The target was the putative HNH nuclease YajD.

Target sequence: MSEYKTIEQKRKFYKSTGWKKLRQLALERDNHECQWCKKDGKVTHKDAATLEIDHVKEIEDYPELAYDLENLRTLCKHHHNKRHNRFDGKATKGINWDDEKW

Starting minibinder sequence: SMSIKELIDKGWDLLIKGQILYMKGTKEALEKMEKIAEEMMELREEVMEKIENGDDDDDDEDAAEEYGFEFNNYILRHFMSLIKRLEEKLQ

A model of the two together, with the target as the first chain:
Amino acid sequence: MSEYKTIEQKRKFYKSTGWKKLRQLALERDNHECQWCKKDGKVTHKDAATLEIDHVKEIEDYPELAYDLENLRTLCKHHHNKRHNRFDGKATKGINWDDEKW
Amino acid sequence: SMSIKELIDKGWDLLIKGQILYMKGTKEALEKMEKIAEEMMELREEVMEKIENGDDDDDDEDAAEEYGFEFNNYILRHFMSLIKRLEEKLQ
């Protein structure tokens, strides 16, 4: 049974009180820094770039992990786009579901 | 007494506490999570009781069913999954 397949199901998820609380907790855990930049030896803090919370395993395929803090990571917009294969950033093919467009 | 919405919000707060304890990953954190599980079950009983008694306004039959679904499937299920996963990590 798929809980997060439709636009309306995803909208309800991203507007939920639980998501808002969990998103803030993930940002705080990650010191408001992009975790992929950190692996590259760089610091990208919220003062320098827009930070987004990424589901490591997509909620469409792993609805049981939708509210799981260990399934969340903080990424800057650049790395979040790279994670979702948005190479040119302009010509995305079809609808791209990501954690921050809601 | 608390409204259904306030009970649901308390449920989310308890889940967040569980996430924090899970990240600590100690036996003491697991024991605290098990005590929170008891609180979650009491809270669930309060939520279900208010749904059955119809303590909300006319639009609340659909909203009350959604609150019950939210508690059982998002809050409680995820919390119990954290306990099980931490138990497995510790033994």
């Amino acid at each position: 049974m798929s809980e997060y397949k439709t636009i309306e199901q995803k909208r309800k998820f991203y507007k939920s009180t639980g998501w808002k609380k969990l998103r803030q907790l993930a940002l705080e855990r990650d010191n408001h820094e992009c975790q992929w930049c950190k692996k590259d030896g760089k610091v990208t803090h919220k003062d320098a770039a827009t930070l987004e919370i990424d589901h490591v395993k997509e909620i469409e395929d792993y609805p049981e992990l939708a509210y799981d803090l260990e399934n969340l990571r903080t990424l800057c917009k650049h790395h979040h786009n790279k994670r979702h294969n948005r190479f040119d950033g302009k010509a995305t093919k079809g609808i791209n579901w990501d954690d921050e467009k809601w | 007494s608390m409204s259904i919405k306030e009970l649901i919000d308390k449920g989310w707060d308890l889940l967040i506490k569980g996430q924090i304890l899970y990240m600590k990953g100690t036996k003491e954190a697991l024991e605290k999570m098990e005590k929170i599980a008891e609180e979650m079950m009491e809270l669930r009983e309060e939520v279900m009781e208010k749904i059955e008694n119809g303590d909300d306004d006319d639009d609340d039959e659909d909203a009350a069913e959604e609150y019950g679904f939210e508690f059982n499937n998002y809050i409680l299920r995820h919390f119990m999954s954290l306990i099980k996963r931490l138990e497995e990590k510790l033994q």

All structures and outcomes described here were computed, and none was measured in an experiment.

The first mutant carried the binder replacements Asp9Ala in helix 1 and Arg77Leu in helix 3. The starting design had no reliable placement on the target, so neither old residue had assignable contacts. The mutant ranked worse. Its placement was also uncertain, leaving the decline unexplained.

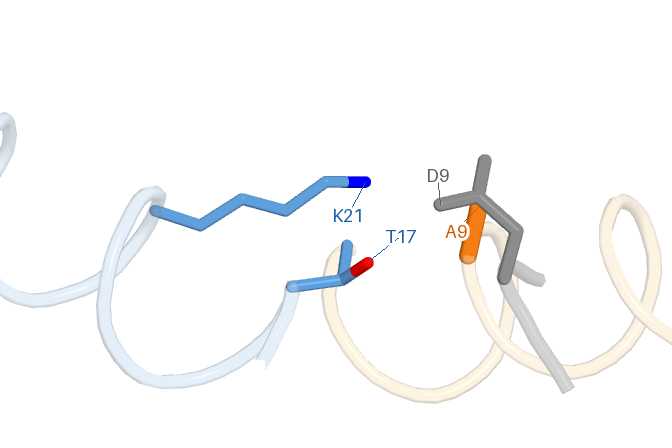
Binder replacement Asp9Ala is shown with target Thr17 and Lys21, with the old side chain gray, the new one orange and target residues blue. In every panel, a dashed line is a polar contact in that particular model; the text counts only contacts that most of the models share.

Asp9Asn and Asp13Glu in helix 1 were next combined with Arg85Ala in helix 3, again without known starting contacts. This mutant also ranked worse, and the starting design remained the current lead. No dependable pose emerged to suggest why.

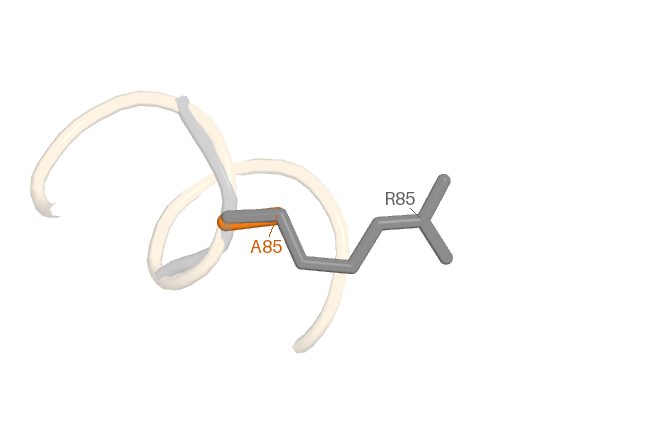
Arg85Ala is shown with the old binder laid onto the new pose and no target residue close enough to draw.

Tyr74Glu exchanged an aromatic residue of helix 3, its partners unknown, for a smaller, acidic one. The mutant ranked better and became the current lead. The binder now had a credible pose, with Glu74 hydrogen bonding to target Ser2, Tyr4 and Tyr67. Glutamate probably fitted among these hydroxyl-bearing side chains more easily than the bulky ring.

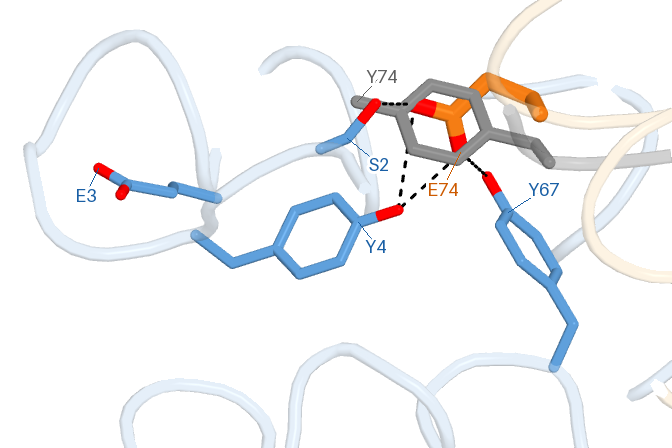
Tyr74Glu is shown with target Ser2, Glu3, Tyr4 and Tyr67.

Ile8Leu altered a helix 1 residue with no lasting target contact, while Arg77Phe altered one resting against target Met1. The pair ranked better and was carried forward. Phe77 still lay against Met1, although binder His78 lost its contact there. A nonpolar ring may have suited methionine better than arginine did, but neither replacement was tested alone.

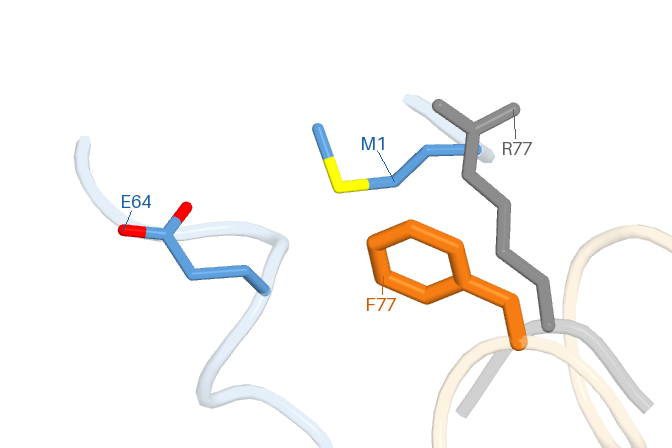
Arg77Phe is shown with target Met1 and Glu64.

Gln19Ser, Asn73Asp and Arg85Lys came together. Binder Gln19, in helix 1, had hydrogen bonded to the backbone of target Tyr67 and Leu69 and leaned on Leu69. In helix 3, Asn73 had grazed target Met1, and Arg85 had formed a salt bridge with target Asp68. The combination ranked worse. Ser19 kept the backbone bonds, Lys85 kept the salt bridge, and the Asp73 backbone bonded to target Ser2. The shorter serine lost the packing against Leu69, one possible cause of the decline.

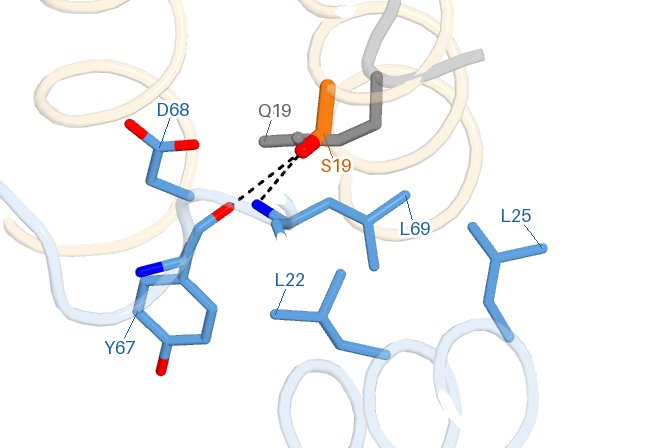
Gln19Ser is shown with target Leu22, Leu25, Tyr67, Asp68 and Leu69.

Glu74Phe and Phe77Lys replaced the glutamate bonded to target Ser2 and Tyr4 and the ring lying against target Met1. This mutant ranked far worse than the current lead and could no longer be placed reliably. Restoring an aromatic residue at 74 and a positive charge at 77 echoed the starting design, and either might have been responsible.

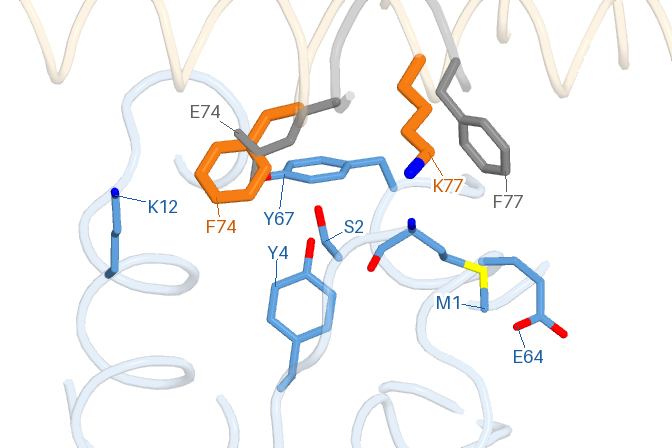
Glu74Phe and Phe77Lys are shown with target Met1, Ser2, Tyr4, Lys12, Glu64 and Tyr67.

The next mutant combined Asp9Asn, Ser81Tyr and Arg85Lys. Binder Asp9 and Arg85 had formed salt bridges with target Lys21 and Asp68, respectively, while Ser81 in helix 3 had no regular partner. It ranked better, and all three replacements were kept. Asn9 hydrogen bonded to Lys21, Tyr81 settled against target Glu64 and Leu65, and Lys85 paired with target Asp68 and Glu70. Binder Phe77 also reached Glu64, and Asn73 engaged target Met1. Broader coverage of the acidic target loop plausibly helped, although no single replacement could be credited.

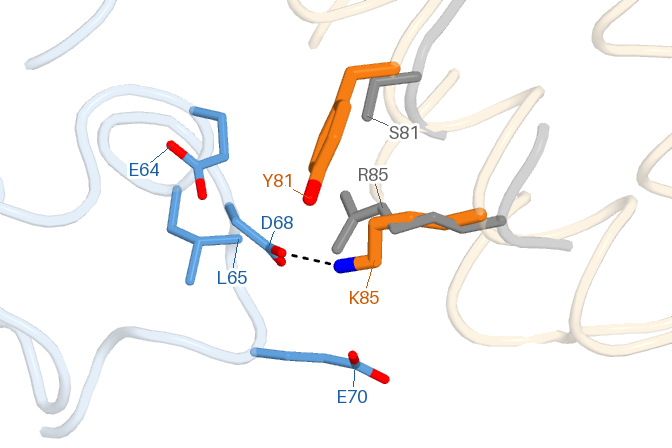
Arg85Lys and Ser81Tyr are shown with target Glu64, Leu65, Asp68 and Glu70.

Gln19Ala alone trimmed the side chain that touched target Leu22 and bonded to the backbone of Tyr67 and Leu69. The result ranked worse. Alanine only brushed Leu22 and made no such bonds, while binder Lys85 lost its bridge to target Glu70. Glutamine apparently supplied both reach and an amide suited to exposed loop backbone.

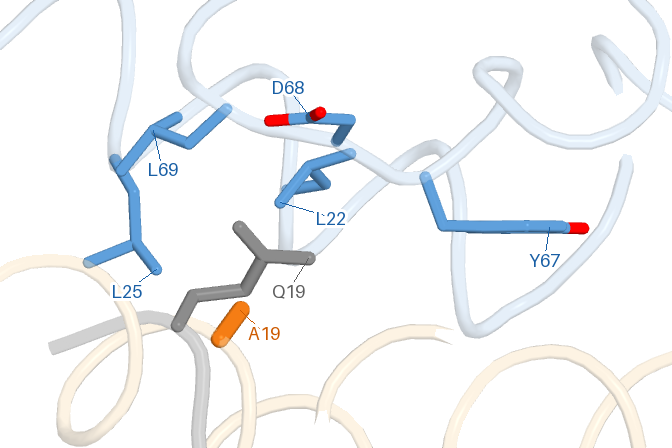
Gln19Ala is shown with target Leu22, Leu25, Tyr67, Asp68 and Leu69.

Gln19Ser returned alongside Gly68Leu and Asn73Asp. Binder Gln19 had the contacts just described, Gly68 in helix 3 had no persistent ones, and Asn73 lay against target Met1 and bonded to its backbone. This set also ranked worse. Asp73 preserved the Met1 contacts and Leu68 found no partner, but Ser19 merely skimmed target Leu22 and Tyr67. Losing the backbone bonds at 19 seemed the likeliest cause.

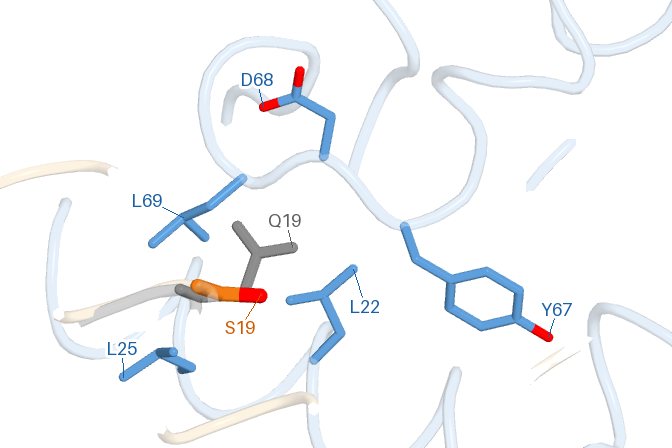
Gln19Ser is shown beside target Leu22, Leu25, Tyr67, Asp68 and Leu69.

Lys89Arg changed a helix 3 residue that formed a salt bridge with target Glu70. The ranking hardly moved, and the current lead stayed. Arginine kept the bridge, suggesting that either positive side chain could serve, although binder Lys85 lost contact with Glu70 and Tyr81 with target Leu65.

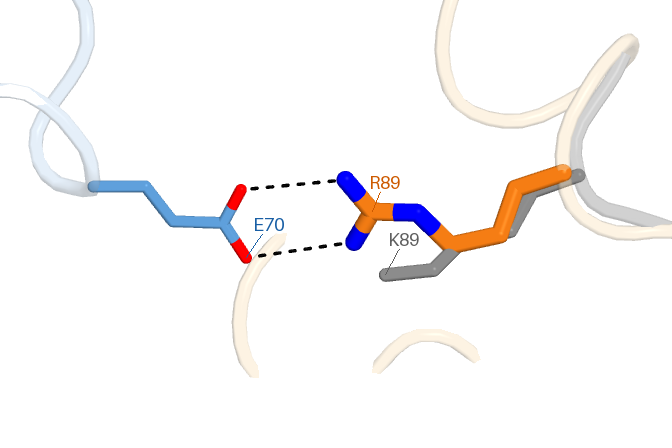
Lys89Arg is shown with target Glu70.

Lys24Glu reversed the charge of a helix 1 residue with no sustained target contact. It ranked about the same and was not kept. Glu24 also lacked a partner, which probably explained the tolerance.

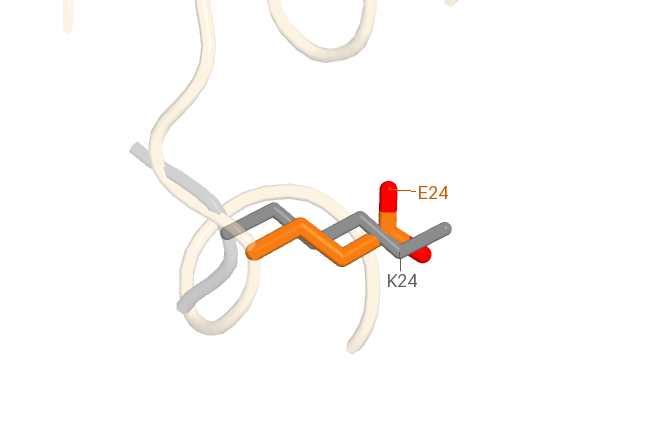
Lys24Glu is shown with no target residue near enough to draw.

Gln19Thr, Asn73Asp and Tyr81Asn were tried together. Binder Gln19 had engaged target Leu22, Tyr67 and Leu69, Asn73 had held Met1, and Tyr81 had covered Glu64 and Leu65. The mutant ranked far worse, with no trustworthy pose. Shortening side chains on both helices may have removed too much support from the target loop at once.

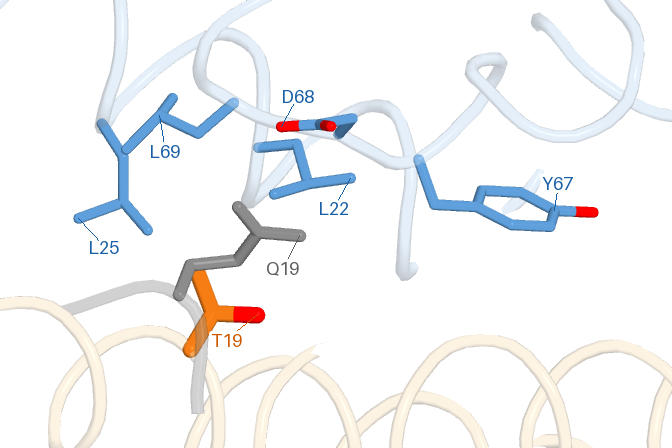
Gln19Thr is shown with target Leu22, Leu25, Tyr67, Asp68 and Leu69.

Glu74Leu was then paired with Lys89Arg. Binder Glu74 had hydrogen bonded to target Ser2, Tyr4 and Tyr67, and Lys89 had bridged to target Glu70. Ranking better, this mutant became the current lead. Leu74 touched the glutamate's former partners only lightly, Arg89 kept the bridge, and binder Gln19 gained packing against target Leu69 while Asn73 released Met1. Since Lys89Arg alone had been neutral, Leu74 was the likelier contributor. Its sparse contacts did not explain the gain, but leucine may have avoided the cost of partly burying a charge.

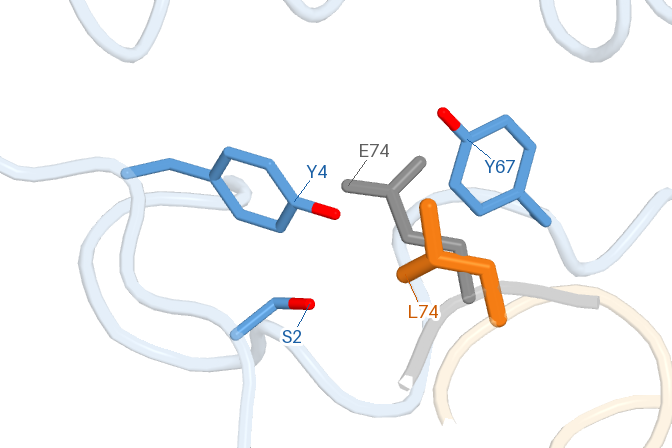
Glu74Leu is shown with target Ser2, Tyr4 and Tyr67.

Gln19Ala and Met23Ala shortened neighbours on helix 1. Gln19 had contacted target Leu22, Leu69 and the loop backbone, while Met23 had rested on target Arg29 and Leu69. Together they ranked far worse. Both alanines made only glancing contacts, and binder Ile16, Tyr22 and Tyr81 lost interactions with target Leu25, Glu70 and Leu65, respectively. Removing both side chains seemed to loosen the surrounding interface.

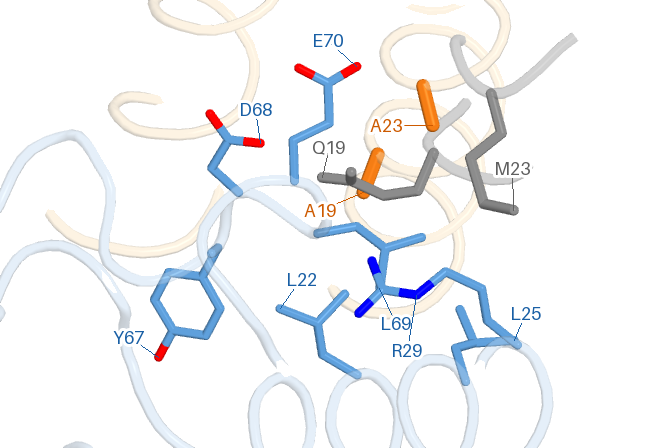
Gln19Ala and Met23Ala are shown with target Leu22, Leu25, Arg29 and Tyr67 through Glu70.

Glu66Ile, His78Arg and Arg89Tyr all fell in helix 3. Glu66 had grazed target Lys12, His78 had bonded to the backbone of target Glu64 while nestling against Glu64 and Tyr67, and Arg89 had paired with target Glu70. This mutant ranked far worse, and its placement became uncertain. A poor fit of the long arginine at 78 or the missing charge at 89 could have contributed, but the effects were not separated.

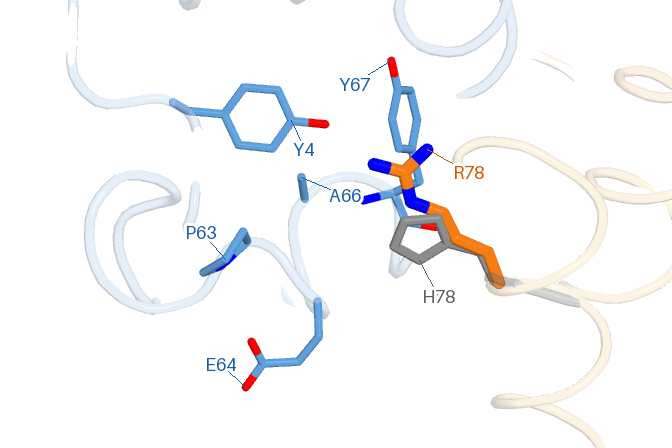
His78Arg is shown with target Tyr4, Pro63, Glu64, Ala66 and Tyr67, with the mutant laid onto the earlier design's pose.

Tyr22Ala removed a helix 1 ring that touched and hydrogen bonded to target Glu70, and Phe69Arg replaced a helix 3 ring lying against target Ser2. The ranking was essentially unchanged, so the current lead stood. Neither new residue held a target contact, while binder Glu66 gained a salt bridge with target Lys12. Either the rings contributed little or the new bridge offset their loss.

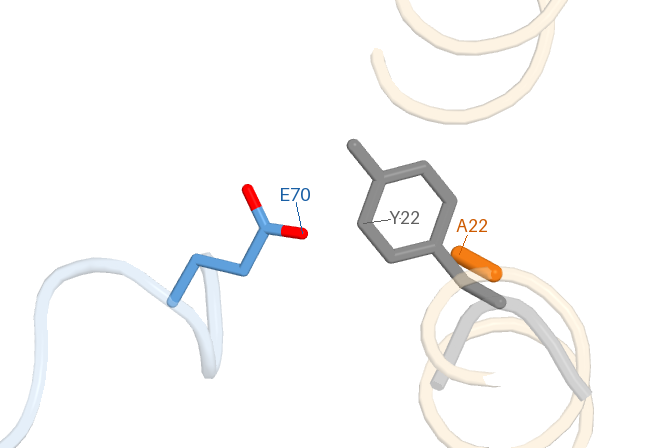
Tyr22Ala is shown with target Glu70.

Phe69Tyr and Tyr81Trp enlarged two binder aromatics, the former lying against target Ser2 and the latter against target Glu64 and Leu65. The pair ranked worse. Tyr69 hydrogen bonded to Ser2, while Trp81 retained Glu64 but lost Leu65. The larger ring may have matched the loop less well, although an effect of Tyr69 could not be excluded.

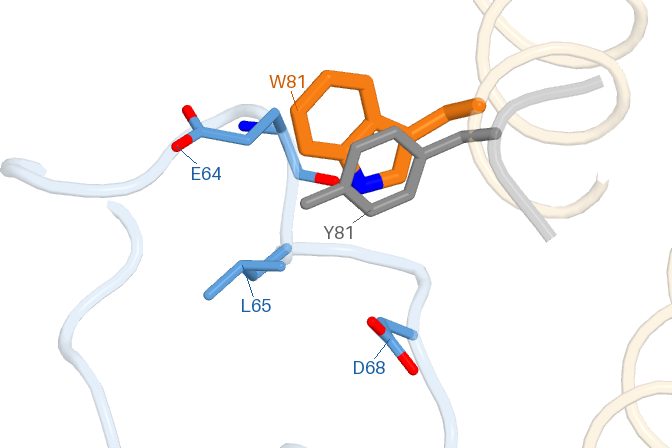
Tyr81Trp is shown with target Glu64, Leu65 and Asp68.

Met23Ala by itself cut back the side chain resting on target Arg29 and Leu69. It ranked about level with the current lead and was not adopted. Ala23 had no stable contact, and binder Tyr22 lost its hydrogen bond to target Glu70. The large decline of the earlier double alanine mutant therefore probably depended on losing Gln19, with Met23 perhaps mattering more once glutamine was gone.

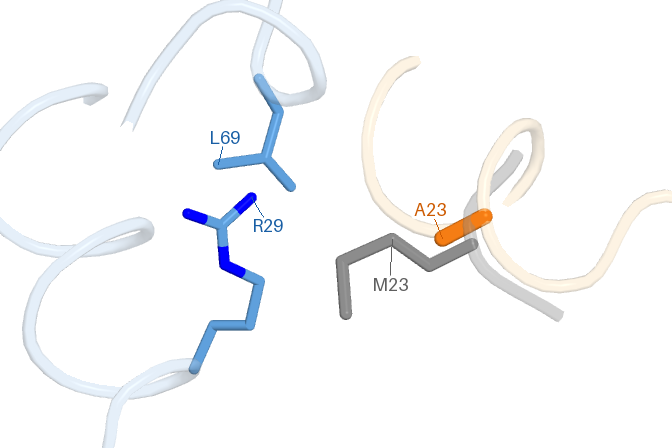
Met23Ala is shown with target Arg29 and Leu69.

The best design overall carried Ile8Leu, Asp9Asn, Tyr74Leu (by way of glutamate), Arg77Phe, Ser81Tyr, Arg85Lys and Lys89Arg. It ranked far better than the start and had a confidently predicted interface.

Final minibinder sequence: SMSIKELLNKGWDLLIKGQILYMKGTKEALEKMEKIAEEMMELREEVMEKIENGDDDDDDEDAAEEYGFEFNNLILFHFMYLIKKLEERLQ

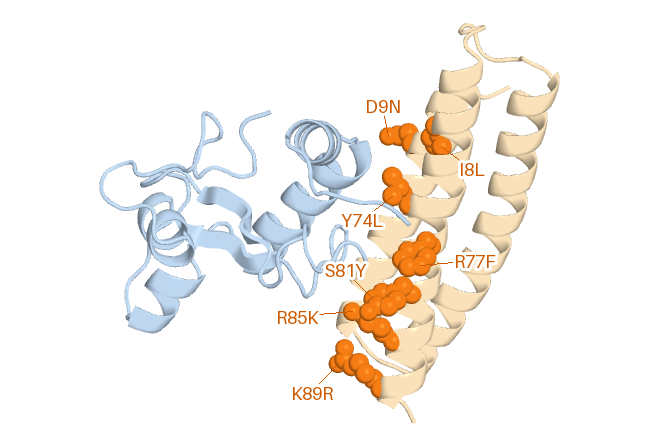
The whole final complex is shown with the target pale blue, the binder pale orange and the side chains that differ from the start as orange spheres.

The predictions favored a binder that held the target loop from Glu64 to Glu70 with helices 1 and 3. The clearest preference was for glutamine at binder position 19, long enough to meet target Leu22 and Leu69 while bonding to the loop backbone. On helix 3, Phe77, His78 and Tyr81 laid rings against the region around target Glu64, and positive side chains at 85 and 89 complemented target Asp68 and Glu70, though support for these came mostly from combined replacements. Position 74 appeared to suit a medium-sized, nonaromatic side chain, with leucine ahead of glutamate.

Against the target helix, binder Asn9 and Asp13 offered polar partners to Lys21, while Trp12, Ile16 and Ile20, which were never varied, supplied nonpolar surface from target Thr17 to Leu25. Binder positions 22, 23, 24 and 69 tolerated some change. The predictions argued against shortening Gln19, especially together with Met23, and against combinations that put an aromatic ring at 74, a positive charge at 77 or 78, asparagine or tryptophan at 81, or tyrosine at 89.